Side-chain preferences of a nanobody against a bacterial TIR domain

The nanobody covered a largely helical surface of a TIR domain-containing protein from Alphaproteobacteria, where nonpolar side chains lay among charged residues and neighbouring loops. All structures were modelled, and every binding outcome was a prediction drawn from those models, not a measurement.

Target sequence: MGAHVFLSYASADRALADEITRSLGEAGLTVTRPDTIAAPTDGPSLDALKTALTNADVMIAIVPPTGTPGSNNVSFEVGAADALDKPVVAVTNDVSDAIDFGRFQPVSAKDLPDLVRHVRALLKGQ

Starting nanobody: EVQLVESGGGLVQAGGSLRLSCVASGIIIEYSFLAWYRQPPGNERDWVATISSRSTVYADSVKGRFTVSRDNAKNTLYLQMNSLEPEDTATYYCWDMYRNIWGQGTLVTVSS

Modelled complex:
Amino acid sequence: MGAHVFLSYASADRALADEITRSLGEAGLTVTRPDTIAAPTDGPSLDALKTALTNADVMIAIVPPTGTPGSNNVSFEVGAADALDKPVVAVTNDVSDAIDFGRFQPVSAKDLPDLVRHVRALLKGQ
Amino acid sequence: EVQLVESGGGLVQAGGSLRLSCVASGIIIEYSFLAWYRQPPGNERDWVATISSRSTVYADSVKGRFTVSRDNAKNTLYLQMNSLEPEDTATYYCWDMYRNIWGQGTLVTVSS
Repeated sequence: MGAHVFLSYASADRALADEITRSLGEAGLTVTRPDTIAAPTDGPSLDALKTALTNADVMIAIVPPTGTPGSNNVSFEVGAADALDKPVVAVTNDVSDAIDFGRFQPVSAKDLPDLVRHVRALLKGQ
Repeated sequence: EVQLVESGGGLVQAGGSLRLSCVASGIIIEYSFLAWYRQPPGNERDWVATISSRSTVYADSVKGRFTVSRDNAKNTLYLQMNSLEPEDTATYYCWDMYRNIWGQGTLVTVSS
């Protein structure tokens, strides 16, 4: 399948992002991890994000606590992926602290095999 | 031709409310991905909120205080701003993501 995953995360969650990238890579998935810190404010930054999201089959968002650095960027990227009709999987260490995205069910960061199963299920539904 | 025109800015005291409007022409906002940004004096533009047909998303600093909505019949996007703080002082812009088009902005000044 060669499916692509867009992994959105704040810099404080880099260690978890590395674990997720490794687990997905072992499952044969390609992971793109954005290098942006803030929502785009110009055409080239927006075009780069749109290209990355268009090429992705699914987004995984590691949800940071509200008010922490990078939280706005993760929220913006989730909204953009949703607007482009891309499936989104929210990952959290504590479900009670997760940002409410309405229809997105959080997956525990402590169960990476379950995360891989969710991603595979979303890819099959495409 | 596509145009976005913001209005509703002005001077308001801290704790007050203000509603901004963005009137669109040449696009149908119901099917658009639109955002509000703001530029505080002497600073870069900051993202405020995004609305699409599927969801609305807010920056942390405005959650619970600002609400984005739209009126499809008037082809108009709104930003309702409550519990305003001096830090909300900025020129507010609406933006169409798909066409990368900005309005000219409307100035909001929040005094203490």

Residues were numbered sequentially along each chain, not by an antibody scheme. Each trial mutated the running best, initially the starting nanobody.

Trial 1 changed serine 52 to phenylalanine and arginine 54 to tyrosine, both in CDR2. The serine had rested against target Ala83, and the arginine had formed salt bridges with target Asp82 and Asp85. Computed binding fell sharply. The variant could not be placed reliably, perhaps because charge pairing was lost or the rings crowded the helix.

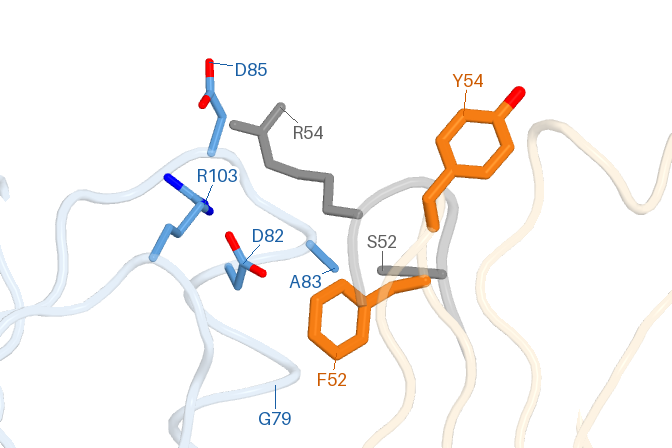
Serine 52 to phenylalanine and arginine 54 to tyrosine, overlaid on the earlier pose, with old side chains gray, new ones orange and target residues, including Asp82, Ala83 and Asp85, blue. Here and below, any dashes link polar atoms that lie close in one sampled model; a bond that most other predictions lack is treated as absent in the text.

Trial 2 combined alanine 59 to tyrosine in CDR2 with tryptophan 95 to phenylalanine in CDR3. The alanine had grazed target Asn72, while the tryptophan had lain against target Leu46. The pair was predicted to be severely damaging. No dependable pose emerged, so reduced coverage of the leucine remained only a possible cause.

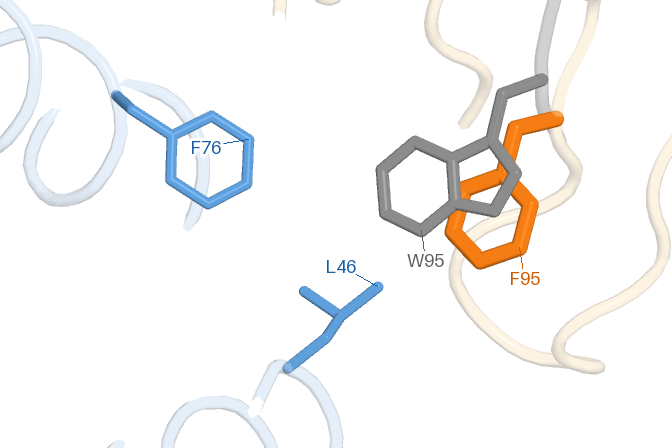
Tryptophan 95 to phenylalanine beside target Leu46 and Phe76.

Trial 3 mutated arginine 54 to serine and, in CDR3, tyrosine 98 to arginine. The original arginine had paired with the target's aspartates, and the tyrosine had brushed target Lys50, Ala83 and Leu84. The variant was far inferior by the score. Its placement was uncertain, but moving a positive charge from acidic partners towards a lysine was plausibly unfavorable.

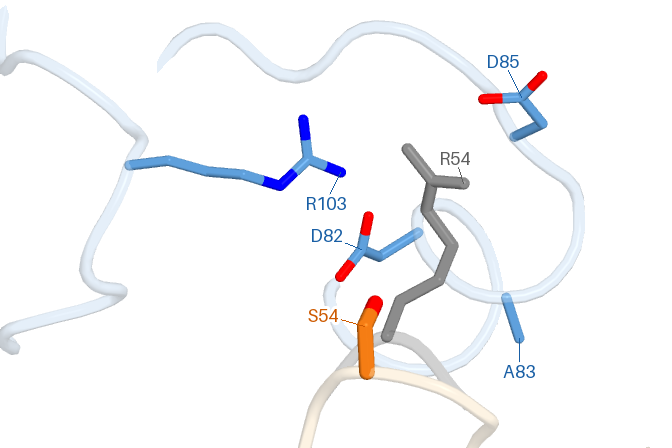
Arginine 54 to serine, overlaid on the earlier pose near target Asp82 and Asp85.

In trial 4, serine 52 to arginine accompanied tryptophan 95 to phenylalanine, replacing the residues against target Ala83 and Leu46, respectively. By the model, binding became much less likely. Without a settled pose, crowding at the first site could not be separated from lost packing at the second.

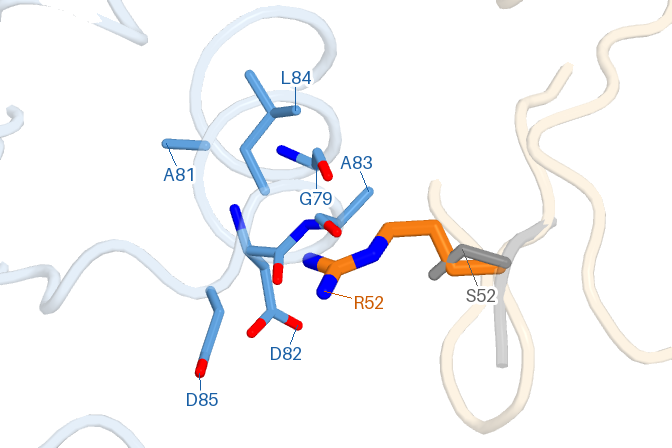
Serine 52 to arginine, overlaid on the earlier pose near target Asp82, Ala83 and Asp85.

Trial 5 introduced valine 57 to tryptophan in CDR2 and asparagine 100 to threonine in CDR3. The valine had contacted target Ser75, and the asparagine had skimmed target Asp42, Gly43 and Leu46. The modelled interface improved, and both mutations were kept. The nanobody shifted, its Tyr37 leaving target Pro40 and Thr41, while Trp57 spread across target Ser75, Val78, Gly79, Phe101 and Phe104. The threonine made only glancing contacts. Burial of a largely nonpolar patch under the indole probably helped, although neither mutation was tested alone.

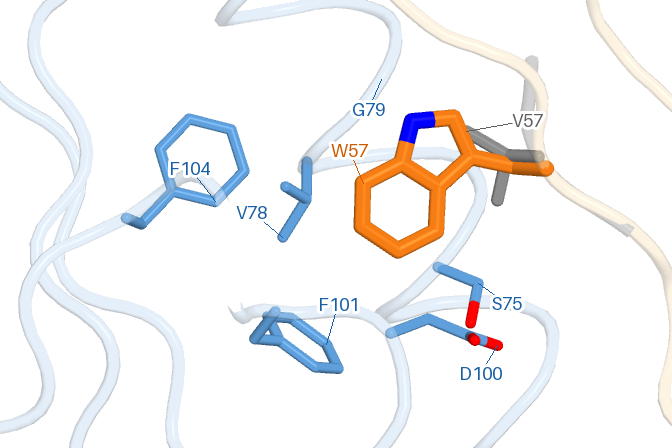
Valine 57 to tryptophan among target Ser75, Val78, Phe101 and Phe104.

Trial 6 changed phenylalanine 33 to leucine in CDR1 and serine 52 to tyrosine. The phenylalanine had covered target Phe76, Gly79, Ala80 and Ala83, the last of which the serine now scarcely reached. Computed binding dropped steeply. The model found no convincing arrangement, possibly because a flat ring was removed from the helix face while bulk was added beside it.

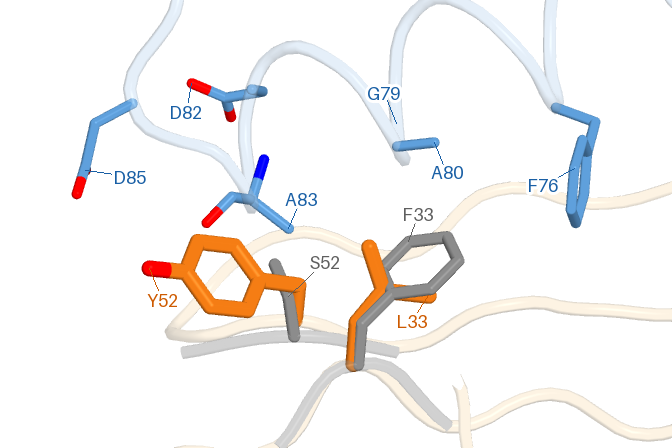
Phenylalanine 33 to leucine and serine 52 to tyrosine, overlaid on the earlier pose near target Phe76, Gly79 and Ala83.

Trial 7 paired serine 53 to arginine in CDR2 with methionine 97 to phenylalanine in CDR3. The serine had lacked a steady partner; the methionine had touched target Lys50, Ala80 and Leu84, its backbone hydrogen bonding to the lysine. The pair was predicted to be advantageous and was carried forward. Arg53 also found no partner, Phe97 lay against target Lys50 and Leu84, and binder Tyr37 regained its earlier contacts. The rigid ring may have seated the loop better, but the contacts did not clearly explain the gain.

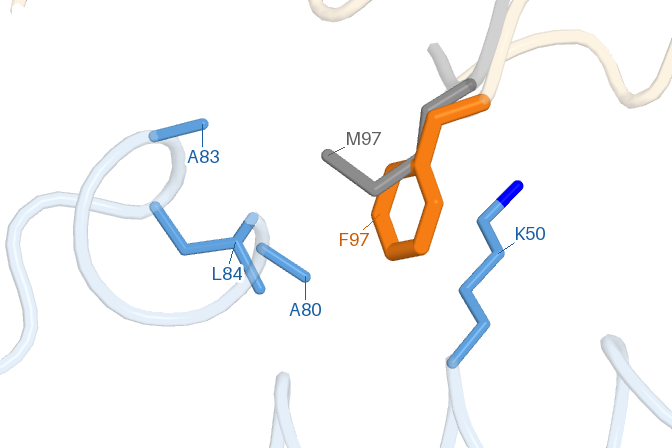
Methionine 97 to phenylalanine beside target Lys50, Ala80 and Leu84.

Trial 8 mutated serine 55 to threonine in CDR2 and tyrosine 98 to phenylalanine. The serine had hydrogen bonded to target Asp82, and the tyrosine had met target Leu84 while its backbone bonded to target Lys50. The modelled interface deteriorated greatly. Phe98 retained those contacts and added target Ala83, but Thr55 hardly reached the aspartate, and binder Arg54 stopped packing against it. Disruption around this acidic residue was a likely cause.

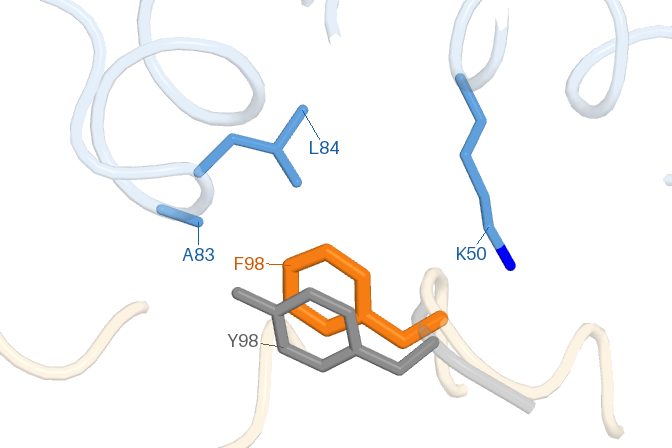
Tyrosine 98 to phenylalanine beside target Lys50, Ala83 and Leu84.

Trial 9 changed arginine 53 to histidine and tyrosine 98 to tryptophan. The arginine had made no lasting contact, whereas the tyrosine had engaged target Lys50 and Leu84. Computed binding went up, making this the running best. His53 rested on target Ala83 and hydrogen bonded to target Asp85. Trp98 kept the tyrosine's contacts and also packed along the lysine, while binder Phe97 reached target Leu46 and Phe76. Either mutation could have contributed, apparently outweighing the renewed loss of binder Tyr37's contacts.

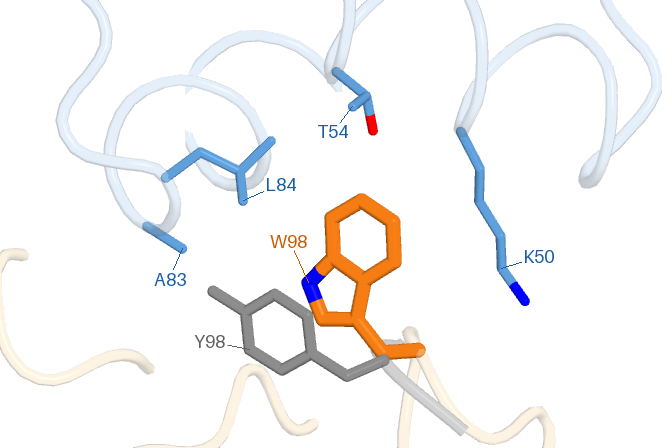
Tyrosine 98 to tryptophan beside target Lys50, Thr54 and Leu84.

Trial 10 combined serine 55 to glutamate with tryptophan 98 to tyrosine. The serine had bonded to target Asp82, and the tryptophan had covered target Lys50 and Leu84. By the score, the result was markedly inferior. Glu55 reached target Gly102 and Arg103 but placed its negative charge near the aspartate. Tyr98 kept the backbone bond to the lysine and bonded to the backbone of target Ala83, yet lost the tryptophan's packing. Repulsion and reduced burial probably outweighed the new bonds.

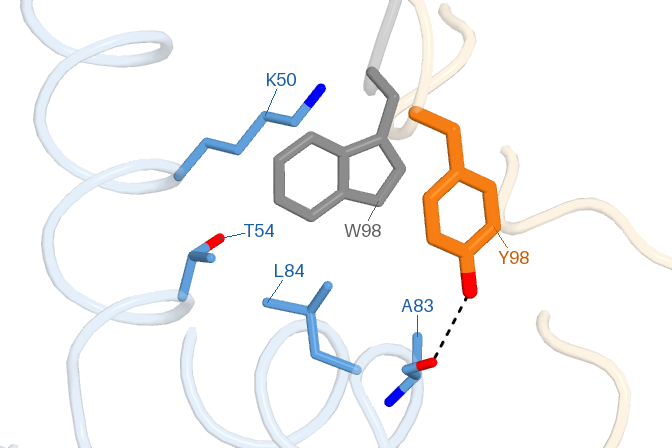
Tryptophan 98 to tyrosine beside target Lys50, Ala83 and Leu84.

In trial 11, phenylalanine 33 to histidine and serine 55 to lysine replaced the ring over target Phe76, Gly79, Ala80 and Ala83 and the hydroxyl bonded to target Asp82. The mutations were predicted to be highly damaging. No reliable complex resulted; a polar ring may have suited the nonpolar face poorly, or lysine may have been too long despite its complementary charge.

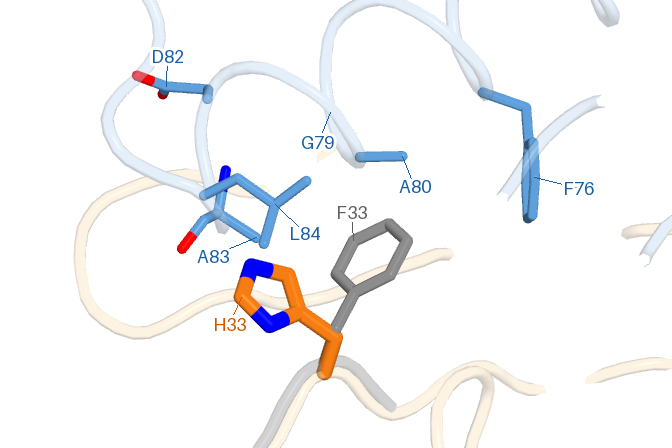
Phenylalanine 33 to histidine, overlaid on the earlier pose near target Phe76, Gly79 and Ala80.

Trial 12 changed histidine 53 to arginine and tryptophan 57 to leucine. The histidine had engaged target Ala83 and Asp85, and the tryptophan had spanned target Ser75, Val78, Gly79, Phe101, Gly102 and Phe104. Computed binding went down. Arg53 had no stable partner and Leu57 retained only target Val78, suggesting that leucine was too small to bridge helix and loop.

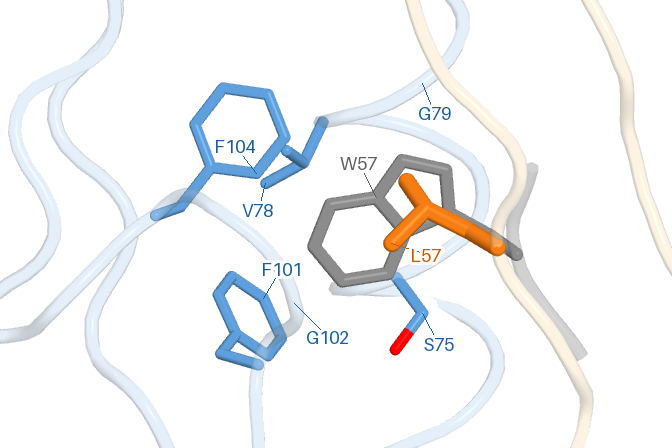
Tryptophan 57 to leucine among target Val78, Phe101 and Phe104.

Trial 13 mutated serine 52 to glycine and tryptophan 98 to tyrosine. The serine had touched target Ala83, and the tryptophan target Lys50 and Leu84. The variant was far less likely to bind, by the model. Gly52 made no steady contact, while Tyr98 bonded to the backbone of target Ala83 but no longer packed along the lysine. Binder Phe97 also left target Leu46 and Phe76, so the cost probably reflected looser packing at several sites.

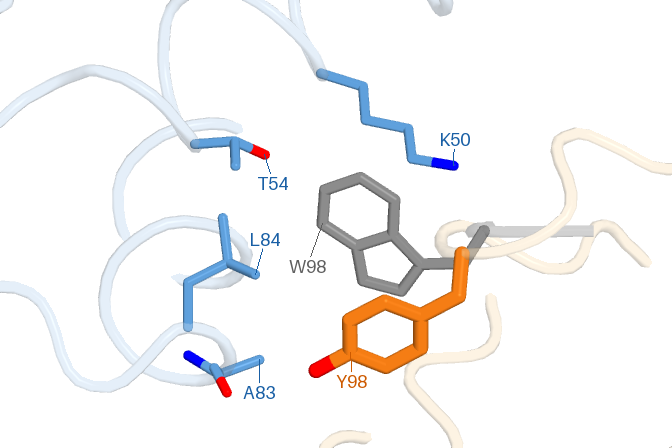
Tryptophan 98 to tyrosine with target Lys50, Thr54, Ala83 and Leu84.

Trial 14 introduced serine 52 to methionine and arginine 54 to histidine, at the contact with target Ala83 and the salt bridges to target Asp82 and Asp85. The modelled interface deteriorated severely. Met52 still touched the alanine, and His54 lay against target Asp82 and Arg103 without salt bridges. Histidine, being mostly neutral, presumably could not replace arginine's charge.

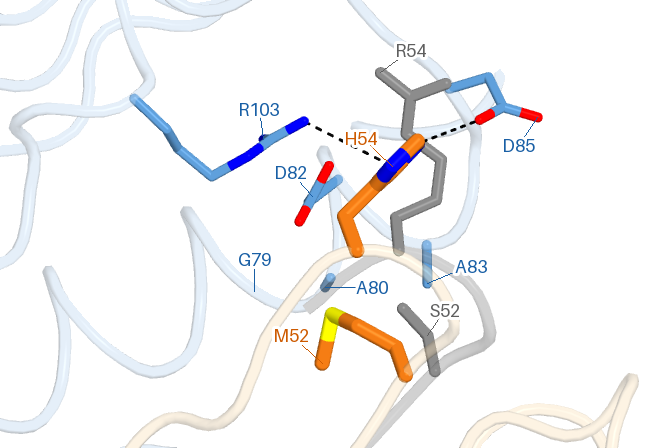
Serine 52 to methionine and arginine 54 to histidine near target Asp82, Ala83, Asp85 and Arg103.

Trial 15 paired arginine 54 to glycine with tryptophan 57 to aspartate. The old residues had engaged the target's aspartates and its patch around Val78 and Phe104, respectively. A large fall in computed binding followed. The pose was unresolved, plausibly because the salt bridges were removed and a carboxylate was presented to nonpolar surface.

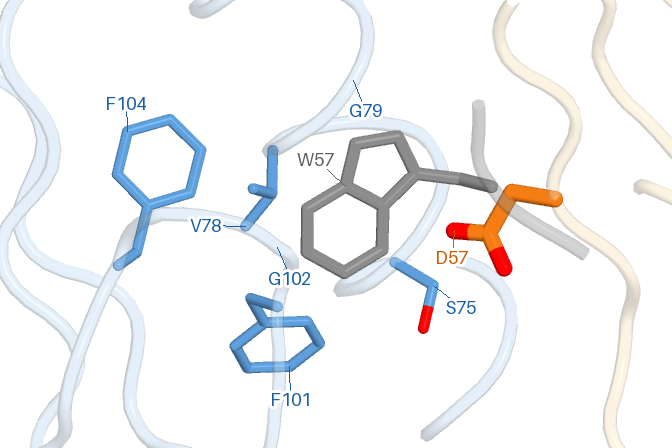
Tryptophan 57 to aspartate among target Val78, Phe101 and Phe104.

Trial 16 changed threonine 50 to leucine in CDR2 and tryptophan 57 to phenylalanine. The threonine had touched target Phe76, and the tryptophan had bridged the target's helix and loop. The variant was inferior by the score. Leu50 added target Gly79, but Phe57 missed target Phe101 and Gly102, and the hydrogen bond to target Asp82 passed from binder Ser55 to Ser52. The smaller ring's shorter reach may have explained the decline.

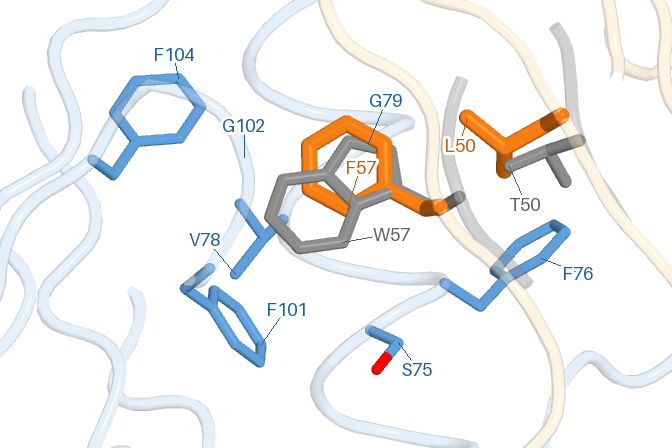
Threonine 50 to leucine and tryptophan 57 to phenylalanine near target Phe76, Val78, Phe101 and Phe104.

The best design overall came from trial 9 and was predicted to be far superior to the start. It carried serine 53 to histidine, valine 57 to tryptophan, methionine 97 to phenylalanine, tyrosine 98 to tryptophan and asparagine 100 to threonine.

Final nanobody: EVQLVESGGGLVQAGGSLRLSCVASGIIIEYSFLAWYRQPPGNERDWVATISHRSTWYADSVKGRFTVSRDNAKNTLYLQMNSLEPEDTATYYCWDFWRTIWGQGTLVTVSS

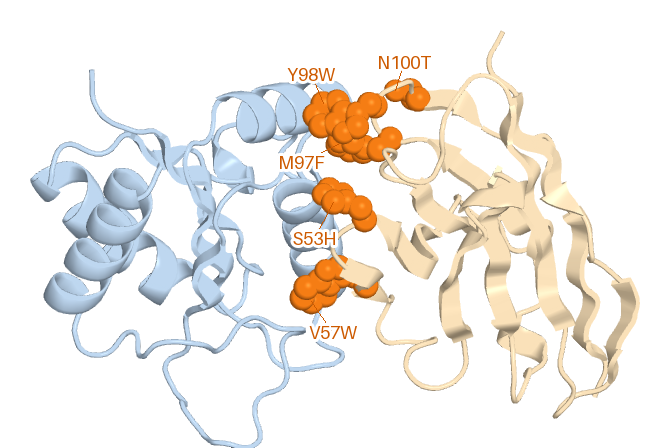
The whole final complex, with the target pale blue, the binder pale orange and side chains differing from the start as orange spheres.

Because mutations came in pairs, preferences at single positions remained inferences. The predictions favored broad aromatic side chains over nonpolar surface: binder Phe33 on target Gly79 and Ala80, Trp57 between target Val78 and Phe101, Trp95 and Phe97 on target Leu46 and Phe76, and Trp98 along target Lys50 and Leu84. At the acidic edge formed by target Asp82 and Asp85, they favored the binder's positive Arg54, hydrogen bonding from His53 and Ser55, and a compact Ser52. The binder's framework Trp47 and Asp60 supplied packing and hydrogen bonds around target Asn72 but were never varied. The predictions argued against shrinking the aromatics or making them polar, removing the charge at binder position 54, and replacing either serine, even conservatively.